Q: The target is a TIGR04076 family protein from Oscillospiraceae, possibly a single domain of it: MKRVRITVLKCAWNEDLVEKYASPGLRPCDYHQPGQVYYTNGWQKPEGMCDNAWKSMMEYAMTLAHGGGNFYNGELKDPKAFIASCNDGFRPVSFLLEATEDDAPIFM

The starting binder is this nanobody: EVQLVESGGGLVQAGGSLGLSCSASGLIFRNYEMGWYRQAPGKQREFVARIDSQGYTEYADTVKGRFTISRDNAKNTVYLQMNSLKPEDTAVYYCSSEFTKLEKYWGQGTLVTVSS

Folding the sequences together gives this model.
Amino acid sequence: MKRVRITVLKCAWNEDLVEKYASPGLRPCDYHQPGQVYYTNGWQKPEGMCDNAWKSMMEYAMTLAHGGGNFYNGELKDPKAFIASCNDGFRPVSFLLEATEDDAPIFM
Amino acid sequence: EVQLVESGGGLVQAGGSLGLSCSASGLIFRNYEMGWYRQAPGKQREFVARIDSQGYTEYADTVKGRFTISRDNAKNTVYLQMNSLKPEDTAVYYCSSEFTKLEKYWGQGTLVTVSS
Repeated sequence: MKRVRITVLKCAWNEDLVEKYASPGLRPCDYHQPGQVYYTNGWQKPEGMCDNAWKSMMEYAMTLAHGGGNFYNGELKDPKAFIASCNDGFRPVSFLLEATEDDAPIFM
Repeated sequence: EVQLVESGGGLVQAGGSLGLSCSASGLIFRNYEMGWYRQAPGKQREFVARIDSQGYTEYADTVKGRFTISRDNAKNTVYLQMNSLKPEDTAVYYCSSEFTKLEKYWGQGTLVTVSS
């Protein structure tokens, strides 16, 4: 399997949705910040990564780790990459997944 | 503005050793993969070594066992220790930094000359 690099690119705040629908005290995501970098073998959640974010991306990480890609018939410029998002509609975090040239063990 | 500044290049005899440094500014250094590339006259730039943000290292086959890459996140600096130098190692050595494959930065380069 190939090591997959996961980079936090953007932490969004859907202000209009928060103002209209959110309970008082909702705050931006505190699990992730832009610039954070993680590595996975495709199936093991990296230490410190949010469980909900991992659920949204694991199938893409697994595919990249096994040399797959070209998601959605080439939506991305790099055929061995993907842009994933956590499943939070108020404060979605965007992640870049990139297959590396380095091999990963089955257990990291 | 991201800046990468190499130092430590010079003239060295074959079989000798030389240490290169690259100081980085304008980036969150600990998050970046750092690397060294080299370009000899008339040749394309080639990979030498890289060290990722977790400390995983990789080397070109031609330098394995002779060169060592390391990083000091407190000093925002990546190093290349070059031992058992050969005339074929003569090149301009470039520091690189990579956040993603589409966000890479390069230094100006430092000349290493290995005389026989």

Where do they meet?

A: On target strands carrying Arg5, Thr7, Gly35, Val37, Tyr39, Leu96 and Glu98, flanked by loop residues including Arg3, Asp78 and Asp102. The binder's CDR2 faces Arg3, Tyr39 and Asp102, CDR1 touches Gly35, and CDR3 extends from Arg5 to Ala99. Numbering is sequential along each chain, with no antibody scheme. All structures and binding effects here are model predictions, not experimental findings.

Q: Take the best binder so far as the reference. After substitutions E33Y, E98D and F99V, does binding go down?

A: Yes, it is predicted to go down, and the mutant has no reliable pose. In the reference, binder Glu33 in CDR1 grazes target Arg5, binder Glu98 in CDR3 forms a salt bridge with that arginine, and Phe99 rests on target Thr7 and Gly35. Shorter CDR3 side chains may fall short of those partners, but no single substitution can be blamed.

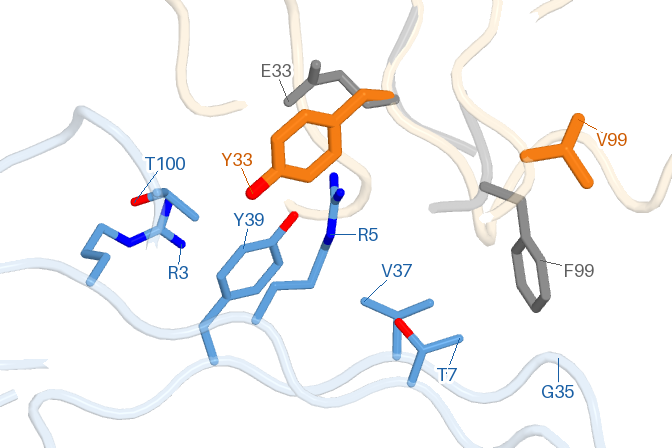
F99V and E33Y near target Arg5, Thr7 and Gly35, with old side chains gray, new ones orange and target residues blue. Dashes in these pictures mark polar contacts in a single prediction; the text counts only contacts that most of the models share.

Q: Do R50K, D52L and Q54N, all in CDR2, improve complementarity?

A: Yes, predicted binding improves. Lys50 keeps the salt bridge to target Asp102, despite lying near the positive Arg3. Leu52 trades aspartate's salt bridge with Arg3 for packing against it, and still touches target Tyr39. Asn54 stays on Tyr39 but loses glutamine's hydrogen bond to Arg3. Meanwhile, binder Glu58 pairs with Arg3, and binder Glu33 and Ser53 gain hydrogen bonds to Tyr39. The credit cannot be divided, and all three carry forward.

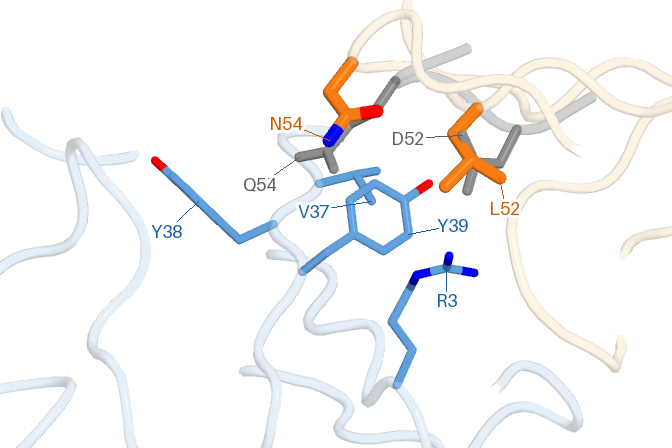
D52L and Q54N beside target Arg3 and Tyr39.

Q: Would a mutant with N31E, N54R and T100H bind better or worse than the new reference?

A: Far worse, by prediction, with no dependable placement. Binder Asn31 lies against target Gly35, Asn54 against Tyr39, and Thr100 against Leu96. Each replacement is larger, so crowding is plausible, though the culprit is unclear.

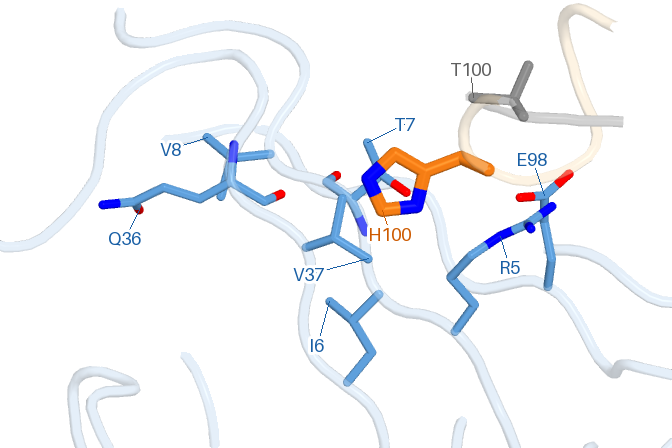
T100H near target Arg5, Thr7 and Glu98.

Q: Consider N54L, E58K and E98W. Do they raise, lower or preserve binding?

A: They lower predicted binding sharply, and the pose becomes uncertain. The substitutions remove the acids that pair with target Arg3 and Arg5, and put a nonpolar side chain where Asn54 meets target Tyr39. Losing those charge pairs probably matters, but this mutant cannot separate the effects.

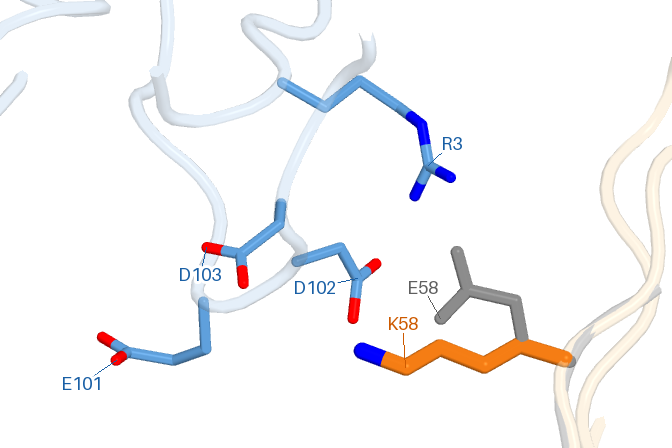
E58K near target Arg3, Glu101 and Asp102.

Q: Should I expect N31S, S53E and E58R to leave binding intact or change it?

A: Expect a change for the worse, with a shifted pose. Binder Glu53 now pairs with target Arg3, while Arg58 leaves it for target Glu101 and Asp102. Ser31 gives up asparagine's contact with Gly35 and only brushes Val37 and Tyr39, although binder Tyr32 reaches Gly35 and Val37. Target Tyr39 loses its hydrogen bonds from binder positions 33 and 53, and its packing with Leu52. The new contacts apparently do not repay those losses.

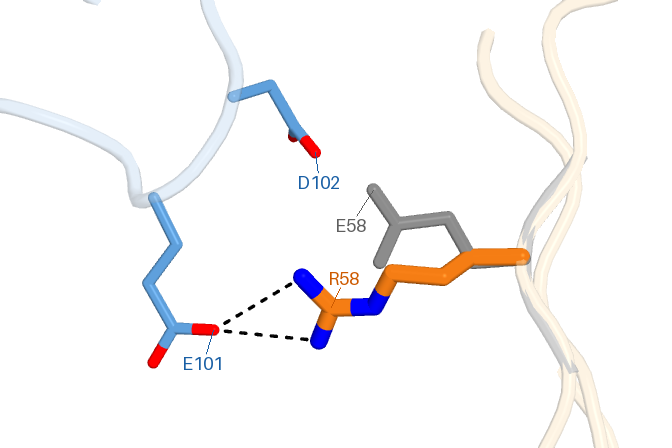
E58R with target Glu101 and Asp102, the earlier binder overlaid on the new pose.

Q: After N31R alone, does binding go down?

A: Yes, the prediction falls, and no convincing pose emerges. Binder Asn31 sits directly against target Gly35, where there is only backbone to meet. A long, charged side chain may be a poor match for that spot.

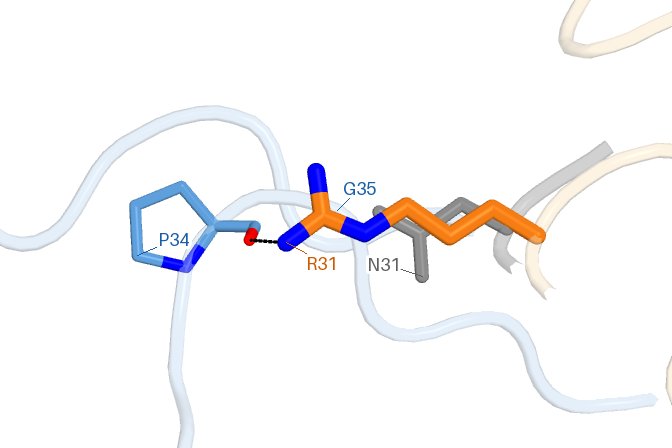
N31R beside target Pro34 and Gly35.

Q: Does S53V improve complementarity?

A: Yes, modelled binding improves. Binder Ser53 hydrogen-bonds to target Tyr39. Valine makes such a bond through its backbone and also packs against target Val37, while binder Glu58 loses its packing on Asp102. A small hydrophobic group probably suits Val37 better than a hydroxyl does. Val53 joins the reference.

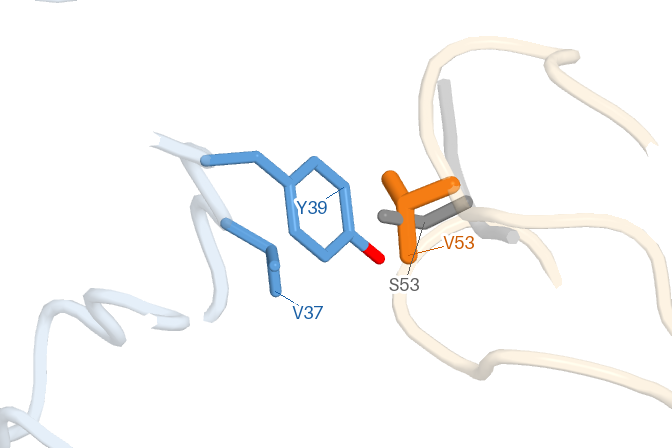
S53V beside target Val37 and Tyr39.

Q: Would the N54W mutant bind better or worse?

A: Much worse in the prediction, without a trustworthy pose. Binder Asn54 packs against target Tyr39, and although an aromatic ring can stack on tyrosine, tryptophan may be too bulky here. The earlier arginine and leucine mutants, with other substitutions present, are also consistent with a preference for a modest, neutral polar group.

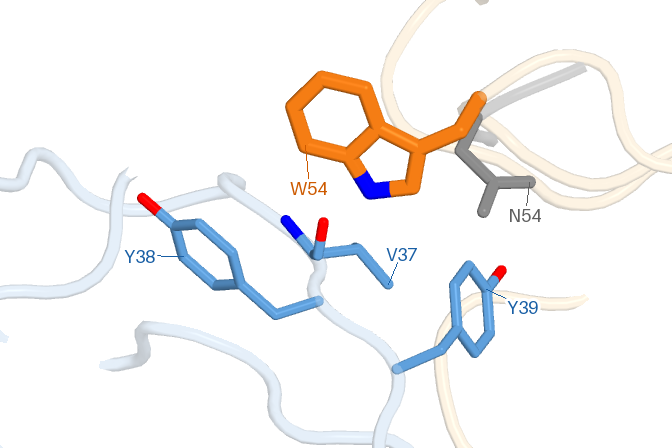
N54W near target Val37, Tyr38 and Tyr39.

Q: Consider K50F, L52Q and T100R. What happens to binding?

A: Predicted binding drops steeply, and the placement is unresolved. Phenylalanine cannot replace the salt bridge from binder Lys50 to target Asp102. Glutamine is more polar than the leucine lying on target Arg3 and Tyr39, and arginine is much longer than the threonine touching target Leu96. Any of these could contribute.

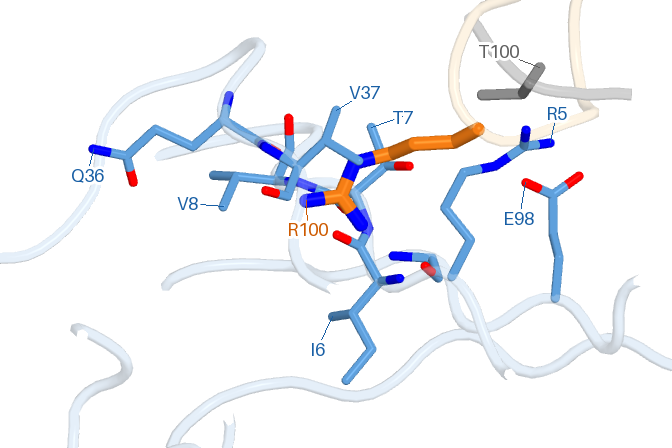
T100R near target Arg5, Thr7, Leu96 and Glu98.

Q: Should I expect L52W to leave binding intact?

A: No, expect it to worsen. Tryptophan contacts target Arg3 and Tyr39 just as leucine does, but binder Glu58 loses its salt bridge to Arg3. The larger ring may disturb that pairing without adding a new partner.

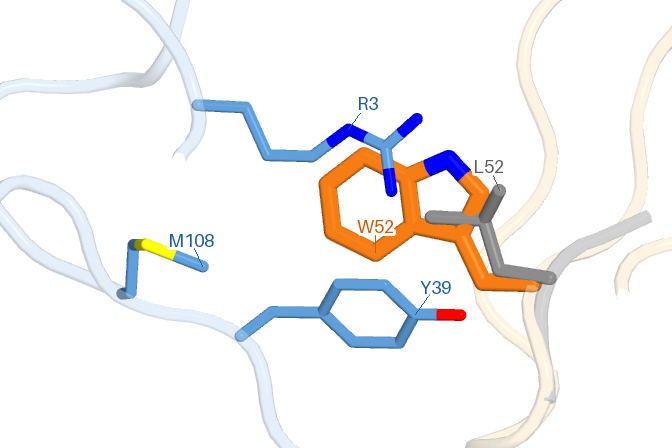
L52W among target Arg3, Tyr39 and Met108.

Q: After R30S, K50R and V53S, does binding go down?

A: Yes, predicted binding goes down a long way. Binder position 30 has no lasting target contact either way, and Arg50 keeps the salt bridge to target Asp102. Ser53 only skims target Val37 and Tyr39, and binder Glu33 loses its hold on Arg5 and Tyr39. Binder Tyr56, Phe99 and Thr100 gain packing on target Arg3, Val37 and Thr7 respectively, apparently too little to compensate. Undoing Val53 probably contributes, given its earlier benefit, but may not explain the whole drop.

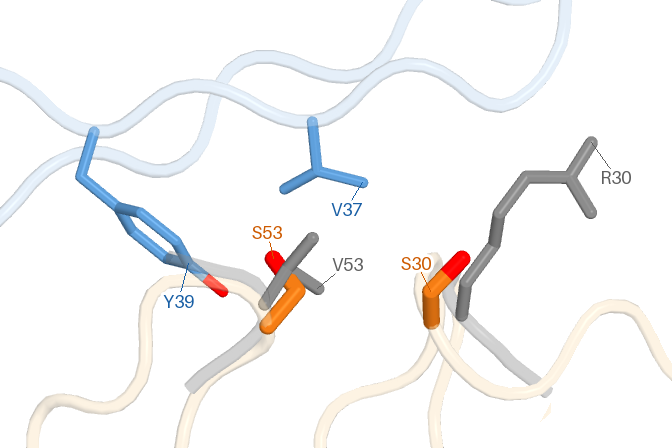
V53S and R30S, shown with target Val37 and Tyr39.

Q: Does N31D improve complementarity?

A: No, computed binding worsens greatly, and the pose is unreliable. Aspartate is about the size of the asparagine resting on target Gly35, so bulk is an unlikely cause. It adds a charge and lacks the amide that donates a hydrogen bond to the Gly35 backbone in the starting design. Together with N31R, this suggests that the position prefers a neutral side chain.

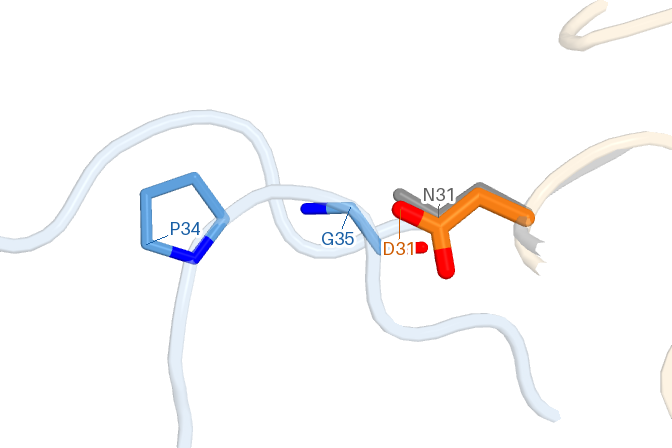
N31D near target Pro34 and Gly35.

Q: Would the F99H mutant bind better or worse than the reference?

A: Better, according to the prediction. Histidine keeps phenylalanine's packing on target Thr7 and Gly35 and adds a hydrogen bond to the Gly35 backbone. Its own backbone bonds to target Arg5, and binder Thr100 gains contact with Thr7. A flat ring that can also hydrogen-bond seems to suit this partly polar surface. His99 is carried forward.

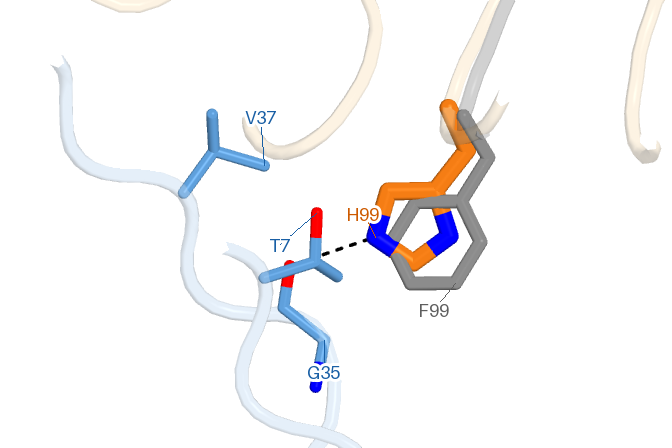
F99H beside target Thr7, Gly35 and Val37.

Q: Consider Y56H, H99Q and K101R. Do they raise, lower or preserve binding?

A: They lower predicted binding heavily, leaving no credible pose. Binder Tyr56 hardly reaches target Arg3, whereas His99 and Lys101 are well engaged. Lys101 forms a salt bridge with target Asp78, packs on target Glu98 and hydrogen-bonds to it through its backbone, and also bonds to the backbone of Ala99. The CDR3 substitutions are therefore the likelier causes.

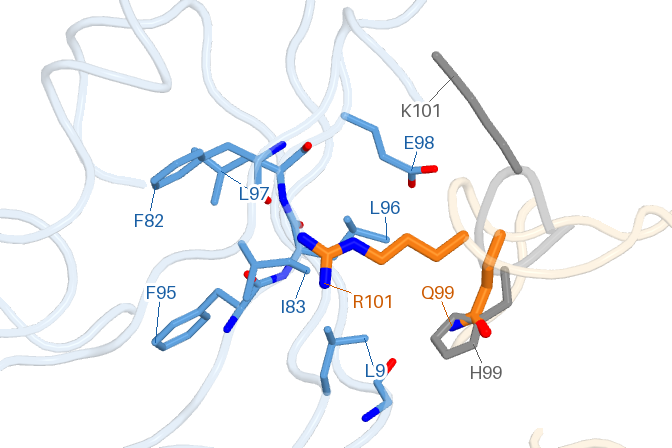
H99Q and K101R near target Gly35, Leu96 and Glu98.

Q: Should I expect K101R by itself to leave binding intact?

A: No, expect a large loss and an uncertain pose. Arginine keeps the positive charge, so charge alone appears insufficient. Its broad guanidinium group may not fit where lysine's compact tip reaches both target Asp78 and the Ala99 backbone.

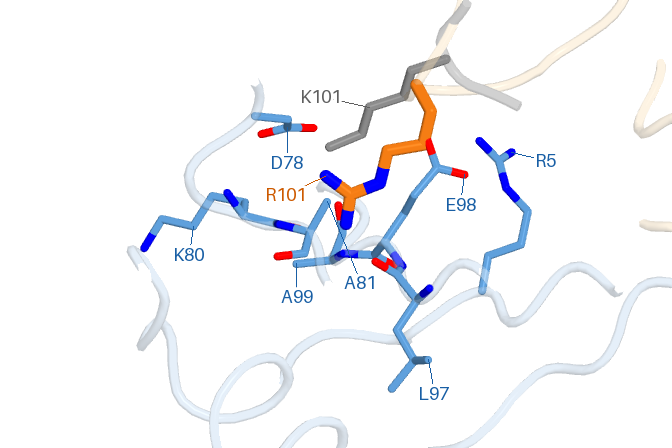
K101R near target Asp78, Glu98 and Ala99.

Q: After H99Q by itself, does binding go down?

A: Yes, it is predicted to fall sharply, again without a firm pose. Glutamine can hydrogen-bond, but lacks the ring that histidine and phenylalanine both lay on target Thr7 and Gly35, so ring packing probably matters. Either CDR3 substitution thus suffices for a large loss, and the effect of Y56H remains unknown.

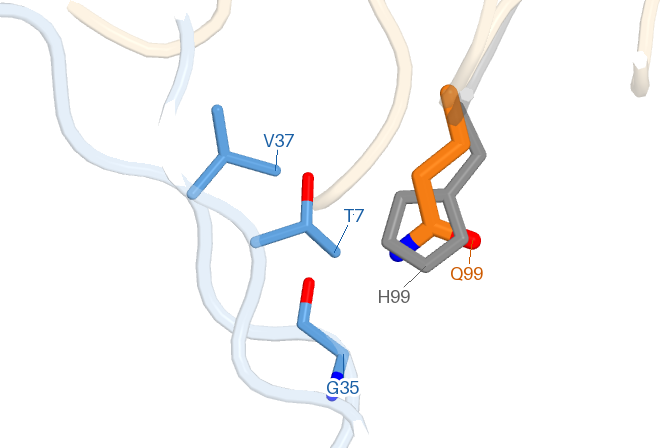
H99Q near target Thr7, Gly35 and Val37.

Q: Which design comes out best overall?

A: The one carrying R50K, D52L, S53V, Q54N and F99H. It is predicted to bind far better than the start, with moderate confidence in the interface. Its sequence is: EVQLVESGGGLVQAGGSLGLSCSASGLIFRNYEMGWYRQAPGKQREFVAKILVNGYTEYADTVKGRFTISRDNAKNTVYLQMNSLKPEDTAVYYCSSEHTKLEKYWGQGTLVTVSS

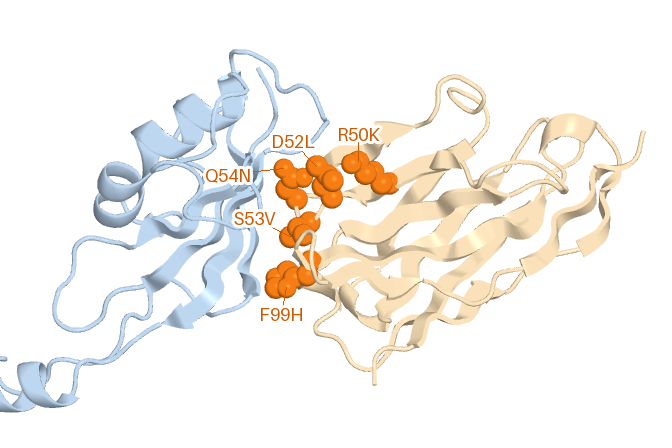
The final complex, with the target pale blue, the binder pale orange and side chains that differ from the start as orange spheres.

Q: What does this target want from a binder?

A: The predictions favor close packing around target Val37 and Tyr39, with valine at binder position 53, leucine at 52 and asparagine at 54. Near target Gly35, they favor a neutral amide at 31 and a ring at 99, preferably histidine, with Thr100 resting on target Thr7 and Leu96.

They also favor matched charges: binder Glu33 and Glu98 for target Arg5, Glu58 for Arg3, Lys50 for Asp102, and specifically lysine at 101 for Asp78. Support for positions 33, 50, 58, 98 and 100 is less direct, since they change only in combination.

The predictions argue against a charge at 31, tryptophan at 52 or 54, glutamine at 99, arginine at 101, and new salt bridges that come at the expense of the contacts around target Tyr39.